# A helical minibinder against aphid LOC100168286

The binder covers a patch of strands, rich in aromatic side chains and bordered by loops and helices, on the putative protein LOC100168286 of the pea aphid, Acyrthosiphon pisum. It has 94 residues and starts with its first and third helices against this surface.

Target sequence: MNMIKTSLSLVSVVLALTFSTTSAQRFDIDSLRESIPGEPGQDYPIFSFVPDTSFTCQGNDRVDGGYYADTETNCQAFHICASADEVGFLTKYSFLCPNGTLFNQNYFICDWWFNFDCSVAPSLYSLNDAVAAEREANNPPTVNRRN

Starting binder: MDLIEEIEEIFQLIHSAYFALRFLIKEAKKKGLPPDEVIEEFKDAIKETIKELIERLEGIKVSKKEYKMRSQLIKTLERQMHHMMAQFKKEADD

The predicted pose of the binder on its target:
Amino acid sequence: MNMIKTSLSLVSVVLALTFSTTSAQRFDIDSLRESIPGEPGQDYPIFSFVPDTSFTCQGNDRVDGGYYADTETNCQAFHICASADEVGFLTKYSFLCPNGTLFNQNYFICDWWFNFDCSVAPSLYSLNDAVAAEREANNPPTVNRRN
Amino acid sequence: MDLIEEIEEIFQLIHSAYFALRFLIKEAKKKGLPPDEVIEEFKDAIKETIKELIERLEGIKVSKKEYKMRSQLIKTLERQMHHMMAQFKKEADD
Repeated sequence: MNMIKTSLSLVSVVLALTFSTTSAQRFDIDSLRESIPGEPGQDYPIFSFVPDTSFTCQGNDRVDGGYYADTETNCQAFHICASADEVGFLTKYSFLCPNGTLFNQNYFICDWWFNFDCSVAPSLYSLNDAVAAEREANNPPTVNRRN
Repeated sequence: MDLIEEIEEIFQLIHSAYFALRFLIKEAKKKGLPPDEVIEEFKDAIKETIKELIERLEGIKVSKKEYKMRSQLIKTLERQMHHMMAQFKKEADD
């Protein structure tokens, strides 16, 4: 049951795009070379899964609900560090931006690789302070965290 | 249904929709066809589809901790959708 069916021509395009991750990966690379500047795998990464990196949510500069572009992946992966049930422990949730895009730490979106310099991402991590404050203001405290 | 899996599916859909629209724009230009009506219809359909999927996320039963994460991820998807729509307008105007 696919809620993305909206018209006959759109249905054909969407079905082709959602049909196969393996075929979509090869098509995506060829399509990228023709559609955006840069050479896939050289100018921007083309990971098919979030690779293992040294990134950790355990550190003095991580905040609950913070987003962190992973520079070891040239910012194609980003992590959200967030508390679950354990007090003082931030669980890592990892996401992969689509090929051709990187996590733009300034705007907190997956953006075209030519719109963001991955090397500046760590200098922008402090923008998470505003995200953490907004998260606390917009969500009620849990019972386990009530004080 | 896993909240993280659902979120990842929507990220991939936004990405796929963006590339599909760029492909349609390029094909229309190659054939000398005015792309405006096709682009607007496709934009509207994708926007409504993403909104419906976000509403589905709001209906998934989650723990109180996941409630905060879901809210944060929904805001991320909305930012991503608005970014995509702005890119479509820029490309249509160029």

All structures here are predicted, and each effect on binding reflects a model's judgment of the interface, not a measurement. Every step makes replacements in the baseline, the best binder so far, and is compared with it.

## Step 1: H15F, L53D, K65S

Together, H15F, L53D and K65S are predicted to improve binding. On the first helix, H15 touches only target P98, whereas F15 also reaches target F27, T101, C110 and W112. A phenyl ring suits these largely nonpolar surroundings and is the likeliest source of the gain, though it is not tested alone. Binder position 53 makes no stable contact, and S65 rests on target A84 as the lysine does. All three replacements enter the baseline.

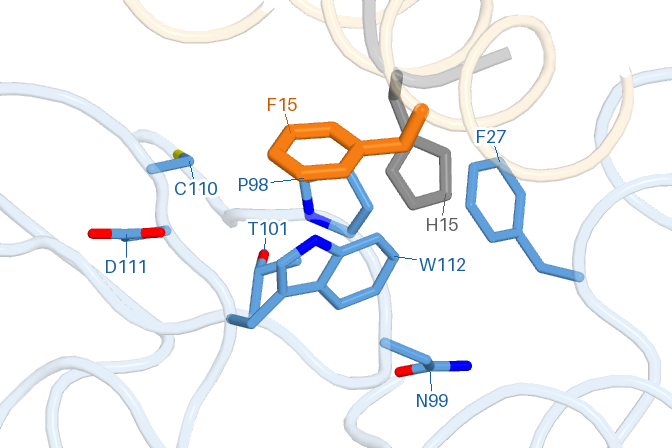
H15F among target F27, P98, T101, C110 and W112, with the old side chain gray, the new one orange and target residues blue. Each close-up shows one of several predicted models, with close polar atoms joined by dashes; the description keeps to bonds found in a majority of the models.

## Step 2: L13I, A20M, Q87A

With L13I, A20M and Q87A, predicted affinity is lower. Binder L13 lies against target F19, and isoleucine, which branches nearer the backbone, loses that contact. M20 and A87 give up only marginal contacts, but the binder shifts and loses its contacts with target L10 and V14. The baseline stays.

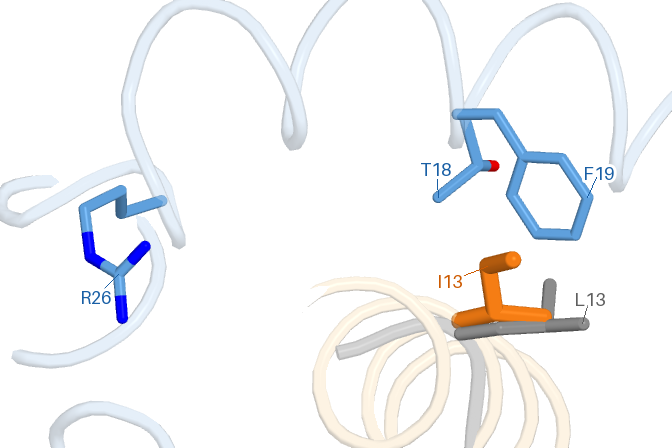
L13I beside target T18, F19 and R26.

## Step 3: Q12D, Q72L

The design with Q12D and Q72L is a better predicted binder. D12 keeps contact with target F27 and adds a salt bridge to target R26. On the third helix, L72 trades glutamine's side-chain hydrogen bonds to target G65 and R135 for nonpolar contact with both and with I80, while staying against Y67. Binder K68 also gains a salt bridge to target D64. Either replacement could be responsible, and both are carried forward.

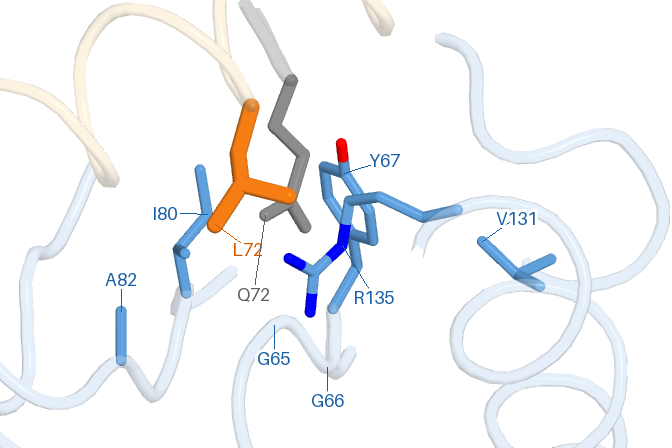
Q72L among target G65, Y67, I80 and R135.

## Step 4: Y18L, F42Y, K68L, L72I

Predicted binding is reduced by Y18L, F42Y, K68L and L72I. L18 loses the tyrosine's contact with target W112, and L68 cannot make lysine's salt bridge to target D64 or its hydrogen bond to S83. I72 keeps the same partners, and Y42 adds contacts with target V11 and S12. The losses probably outweigh these additions in the shifted complex, and the set is dropped.

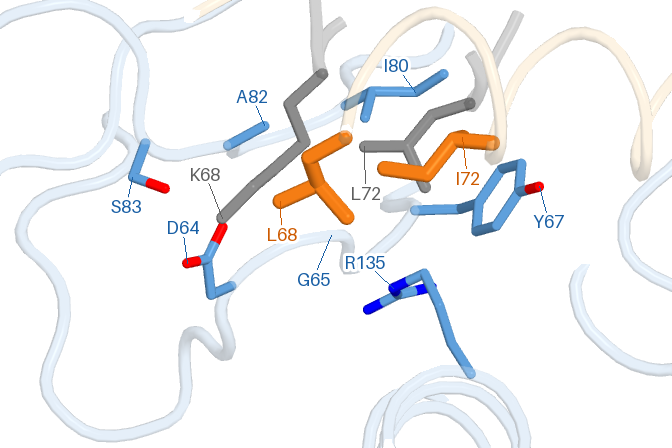
L72I and K68L near target D64, Y67, I80, S83 and R135.

## Step 5: F19E, E27A, G32A, L73K

F19E, E27A, G32A and L73K are predicted to impair binding severely. The model cannot place this binder with confidence, so its contacts are unknown. In the baseline, binder F19 lies against target S35, I36 and W112, and binder L73 against target I80 and F95. Charging both hydrophobic positions is a plausible cause, but the replacements cannot be separated. None is kept.

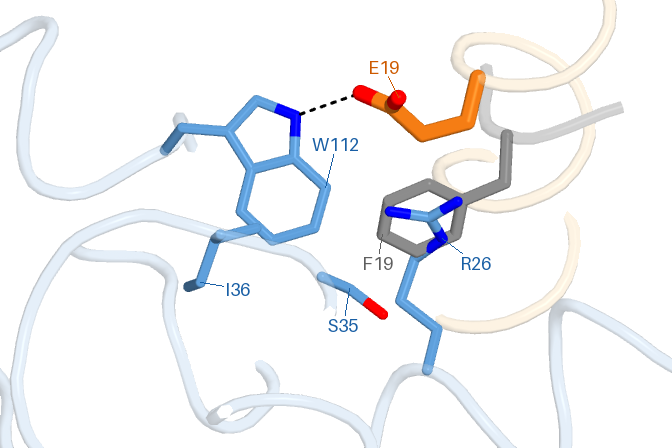
F19E with target R26, S35, I36 and W112.

## Step 6: L13E, F19L, L21Y, K75E

Predicted affinity is much higher with L13E, F19L, L21Y and K75E. Binder K75 only grazes target Y67, whereas E75 forms a salt bridge with target R135, a natural partner for an acid. Y21 reaches target L15, where leucine has no stable contact. E13 still touches target F19, and the smaller L19 retains target S35 and W112.

The binder also shifts, bringing its I7 onto target F95 and its E8 into a hydrogen bond with the backbone of target L96. The gain belongs to the whole set, which becomes the baseline.

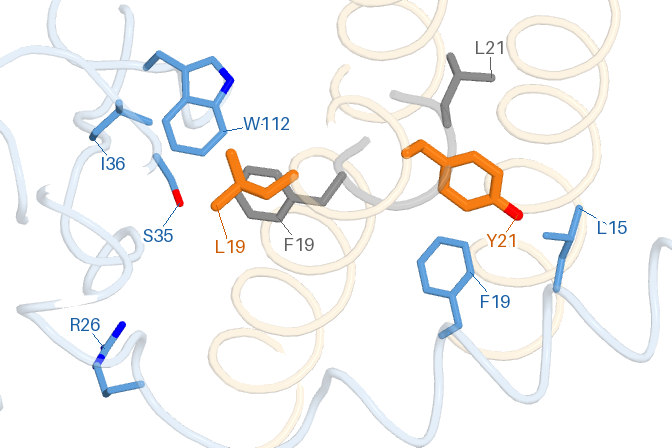
F19L and L21Y with target L15, F19, S35, I36 and W112.

## Step 7: L19K, F88V

L19K and F88V leave predicted binding essentially unchanged. K19 keeps leucine's contacts with target S35 and W112, adding a salt bridge to target D28 and a hydrogen bond to S31. Lysine's long hydrocarbon stem may stand in for leucine while its charge finds partners. Binder position 88 has no stable contact either way. The baseline is retained.

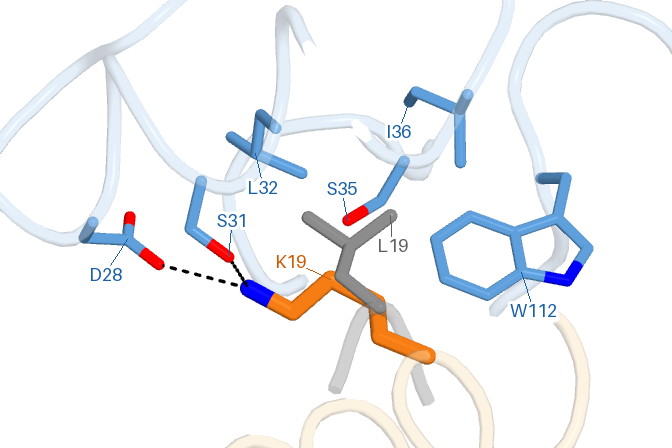
L19K among target D28, S31, L32, S35 and W112.

## Step 8: T76I, Q87K

The pair T76I and Q87K gives a poorer predicted binder. I76 exchanges threonine's hydrogen bond to target Y67 for nonpolar contact with Y67 and F78. Binder Q87 brushes target D111, W112 and N115, and K87 only the last. Binder I7 and E8 also lose packing against target F95 and L96. The cause is unresolved, and neither replacement is kept.

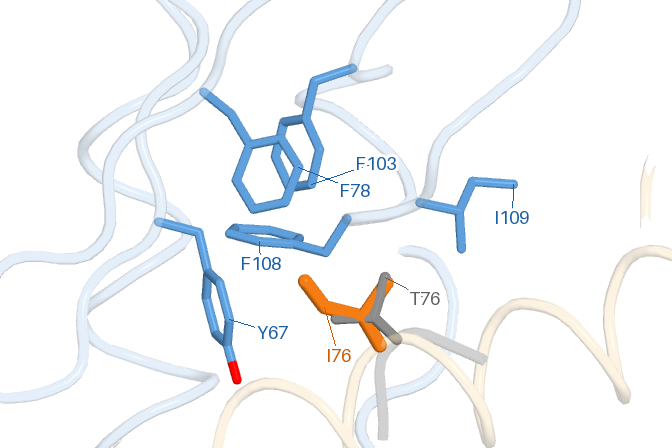
T76I beside target Y67, F78 and F108.

## Step 9: E8K, F11A, Y21F

Predicted binding is sharply reduced with E8K, F11A and Y21F. Binder F11 lies among target F78, P98 and C110, which alanine appears too short to reach. K8 loses the hydrogen bond to target L96, and F21 loses contact with target L15. Stripping these contacts from the first helix probably explains the decline and the accompanying shift. The baseline stands.

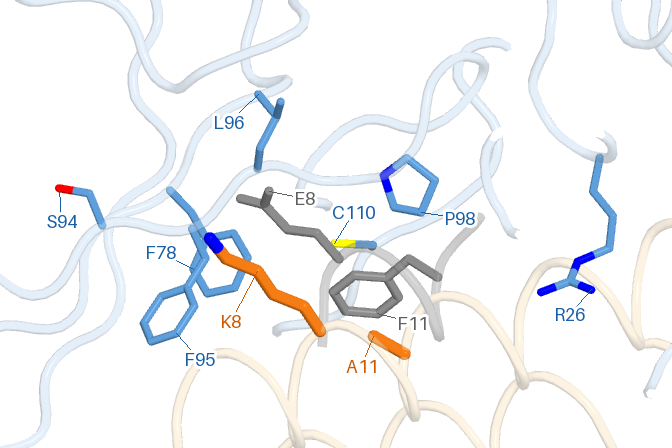
F11A and E8K near target F78, L96, P98 and C110.

## Step 10: E8N, L19K, T76I

With E8N, L19K and T76I, predicted affinity is about the same. N8 only grazes target L96, K19 again pairs with target D28, and I76 again meets target Y67 and F78. The hydrogen bonds from binder E8 and T76 thus seem dispensable here, though K19 or the binder's shift may compensate. This also cautions against blaming T76I alone in step 8. Nothing is carried forward.

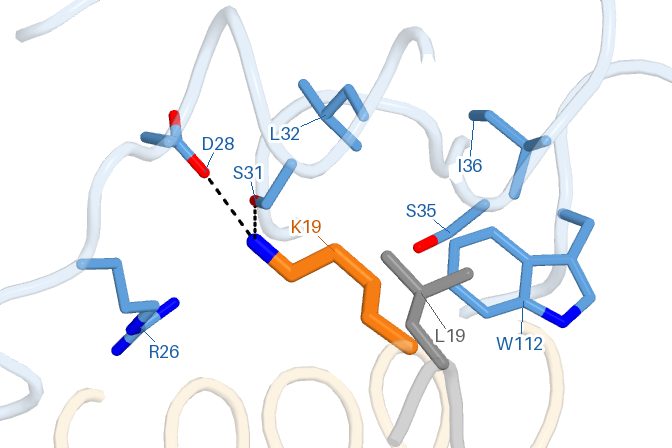
L19K with target D28, S31, L32, S35 and W112.

## Step 11: E8D, F15L, Y18W, M69Q

E8D, F15L, Y18W and M69Q make a much poorer predicted binder. The shorter D8 loses target L96, L15 loses the phenylalanine's contact with target C110, and polar Q69 keeps target Y93 but loses methionine's contact with F95. W18 still meets target W112. The binder shifts, and thinner hydrophobic packing is a reasonable explanation for the decline. The set is discarded.

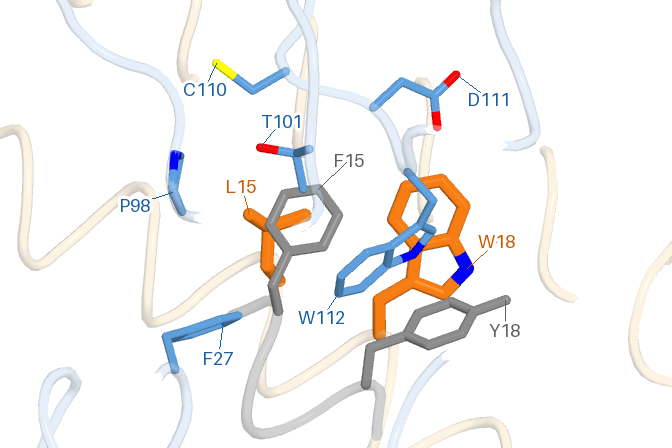
F15L and Y18W near target F27, P98, T101, C110 and W112.

## Step 12: E8V, I46L, Q87F

The combination of E8V, I46L and Q87F is predicted to impair binding. V8 has no side-chain hydrogen-bonding group and loses target L96, while L46 only skims target F19. F87 gains contact with target W112, but binder L72 loses target I80 and binder Q80 loses packing against target C110. The added ring apparently does not offset these losses, and the baseline holds.

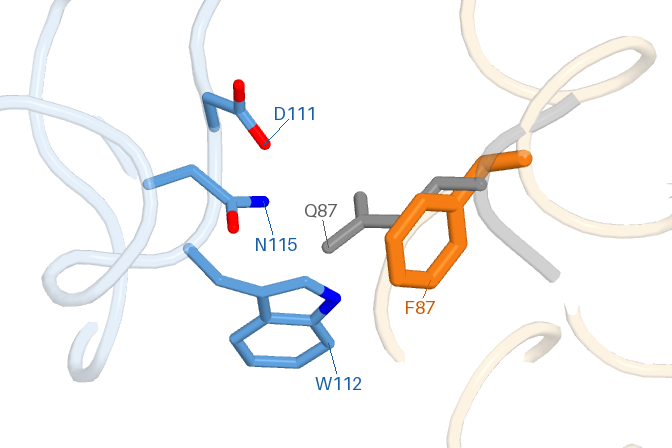
Q87F beside target D111, W112 and N115.

## Step 13: D12E, A17E, K51E

Predicted binding is effectively unchanged by D12E, A17E and K51E. In this baseline, binder D12 only brushes target P98, and the longer E12 reaches both P98 and R26. E17 gives up alanine's contact with target F19, while binder position 51 has no stable partner. These small changes may cancel, and they are not adopted.

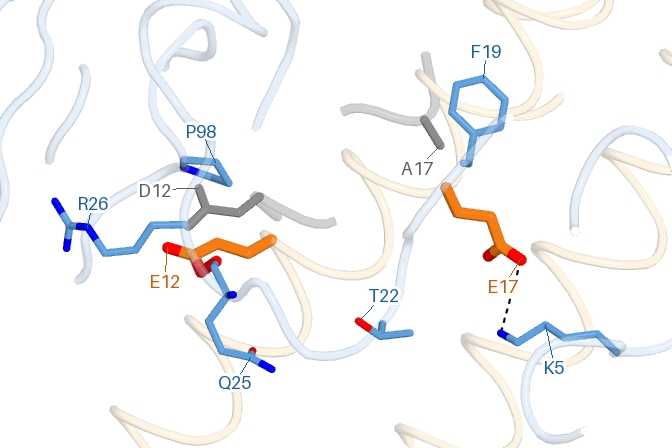
D12E and A17E near target F19, R26 and P98.

## Step 14: H83F, M84Y

With H83F and M84Y, predicted affinity is far lower. Binder H83 lies against target Y107 and I109 and hydrogen-bonds to D111. F83 keeps these neighbours but offers the aspartate only a nonpolar ring. That mismatch is the likely cost, although Y84, which just grazes target W112, could contribute. Both are dropped.

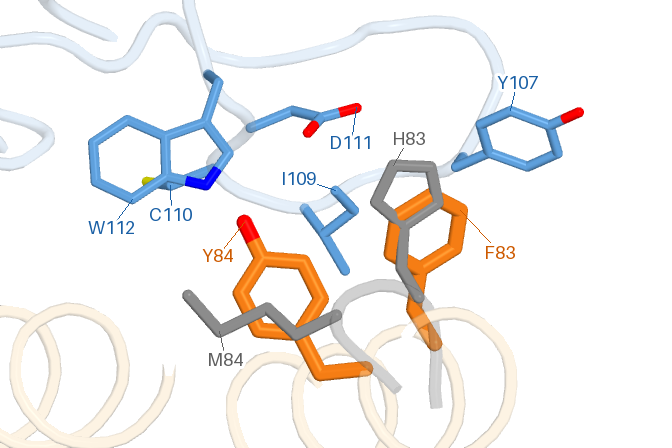
H83F and M84Y near target Y107, I109, D111 and W112.

## Step 15: D12S, Y21H, I46V

D12S, Y21H and I46V are predicted to impair binding greatly. H21 loses the tyrosine's contact with target L15, as F21 does in step 9. S12 makes only glancing contacts, and V46 gains one with target F19. The binder shifts, and its I7 and E8 lose target F95 and L96. The first helix may sit less well without Y21, but that replacement is never isolated. The baseline remains.

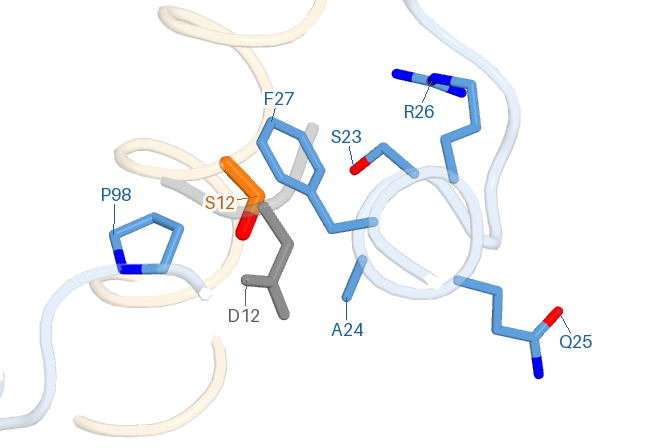
D12S beside target S23, R26, F27 and P98.

## Step 16: I7A, Y18F, R22A

Predicted binding is greatly reduced after I7A, Y18F and R22A. A7 barely reaches target F95, and A22 cannot make arginine's hydrogen bond to the backbone of target S35. F18 preserves the contact with target W112, so the two shortened side chains are the likelier causes. The set is not kept.

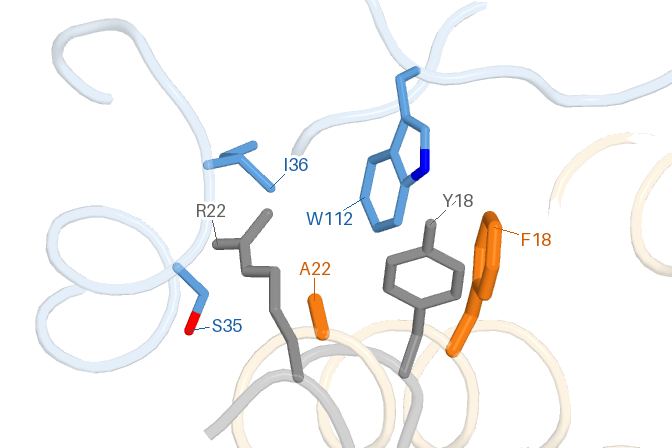
Y18F and R22A near target S35, I36 and W112.

## The best design

The baseline from step 6 is the best overall and a far better predicted binder than the start, with a confidently modelled interface. It carries Q12D, L13E, H15F, F19L, L21Y, L53D, K65S, Q72L and K75E.

Final binder: MDLIEEIEEIFDEIFSAYLAYRFLIKEAKKKGLPPDEVIEEFKDAIKETIKEDIERLEGIKVSKSEYKMRSLLIETLERQMHHMMAQFKKEADD

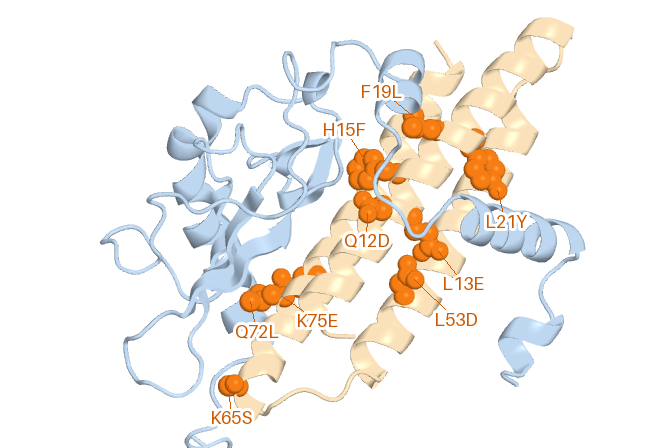
The whole final complex, with the target pale blue, the binder pale orange and side chains that differ from the start as orange spheres.

## What this target wants

Every step combines replacements, so preferences at single positions are inferences. On the binder's first helix, the predictions favor F11 and F15 around target P98 and C110, I7 on target F95, Y18 on target W112 and Y21 on target L15. Binder R22 supplies a hydrogen bond to target S35. Binder position 19 accepts leucine or lysine, and position 12 aspartate or glutamate.

On the third helix, they favor nonpolar M69 and L73 over target F95, and L72 between target Y67 and I80. Around these belong complementary polar groups: binder K68 for target D64, binder E75 for target R135, and binder H83 for target D111.

The predictions argue against shrinking binder I7, F11, F15 or R22, replacing K68 or H83 with hydrophobic residues, and combining glutamate at 19 with lysine at 73. Changes to binder Y18, Y21 and Q87 also call for caution, since after step 6 they appear only in poorer predicted binders.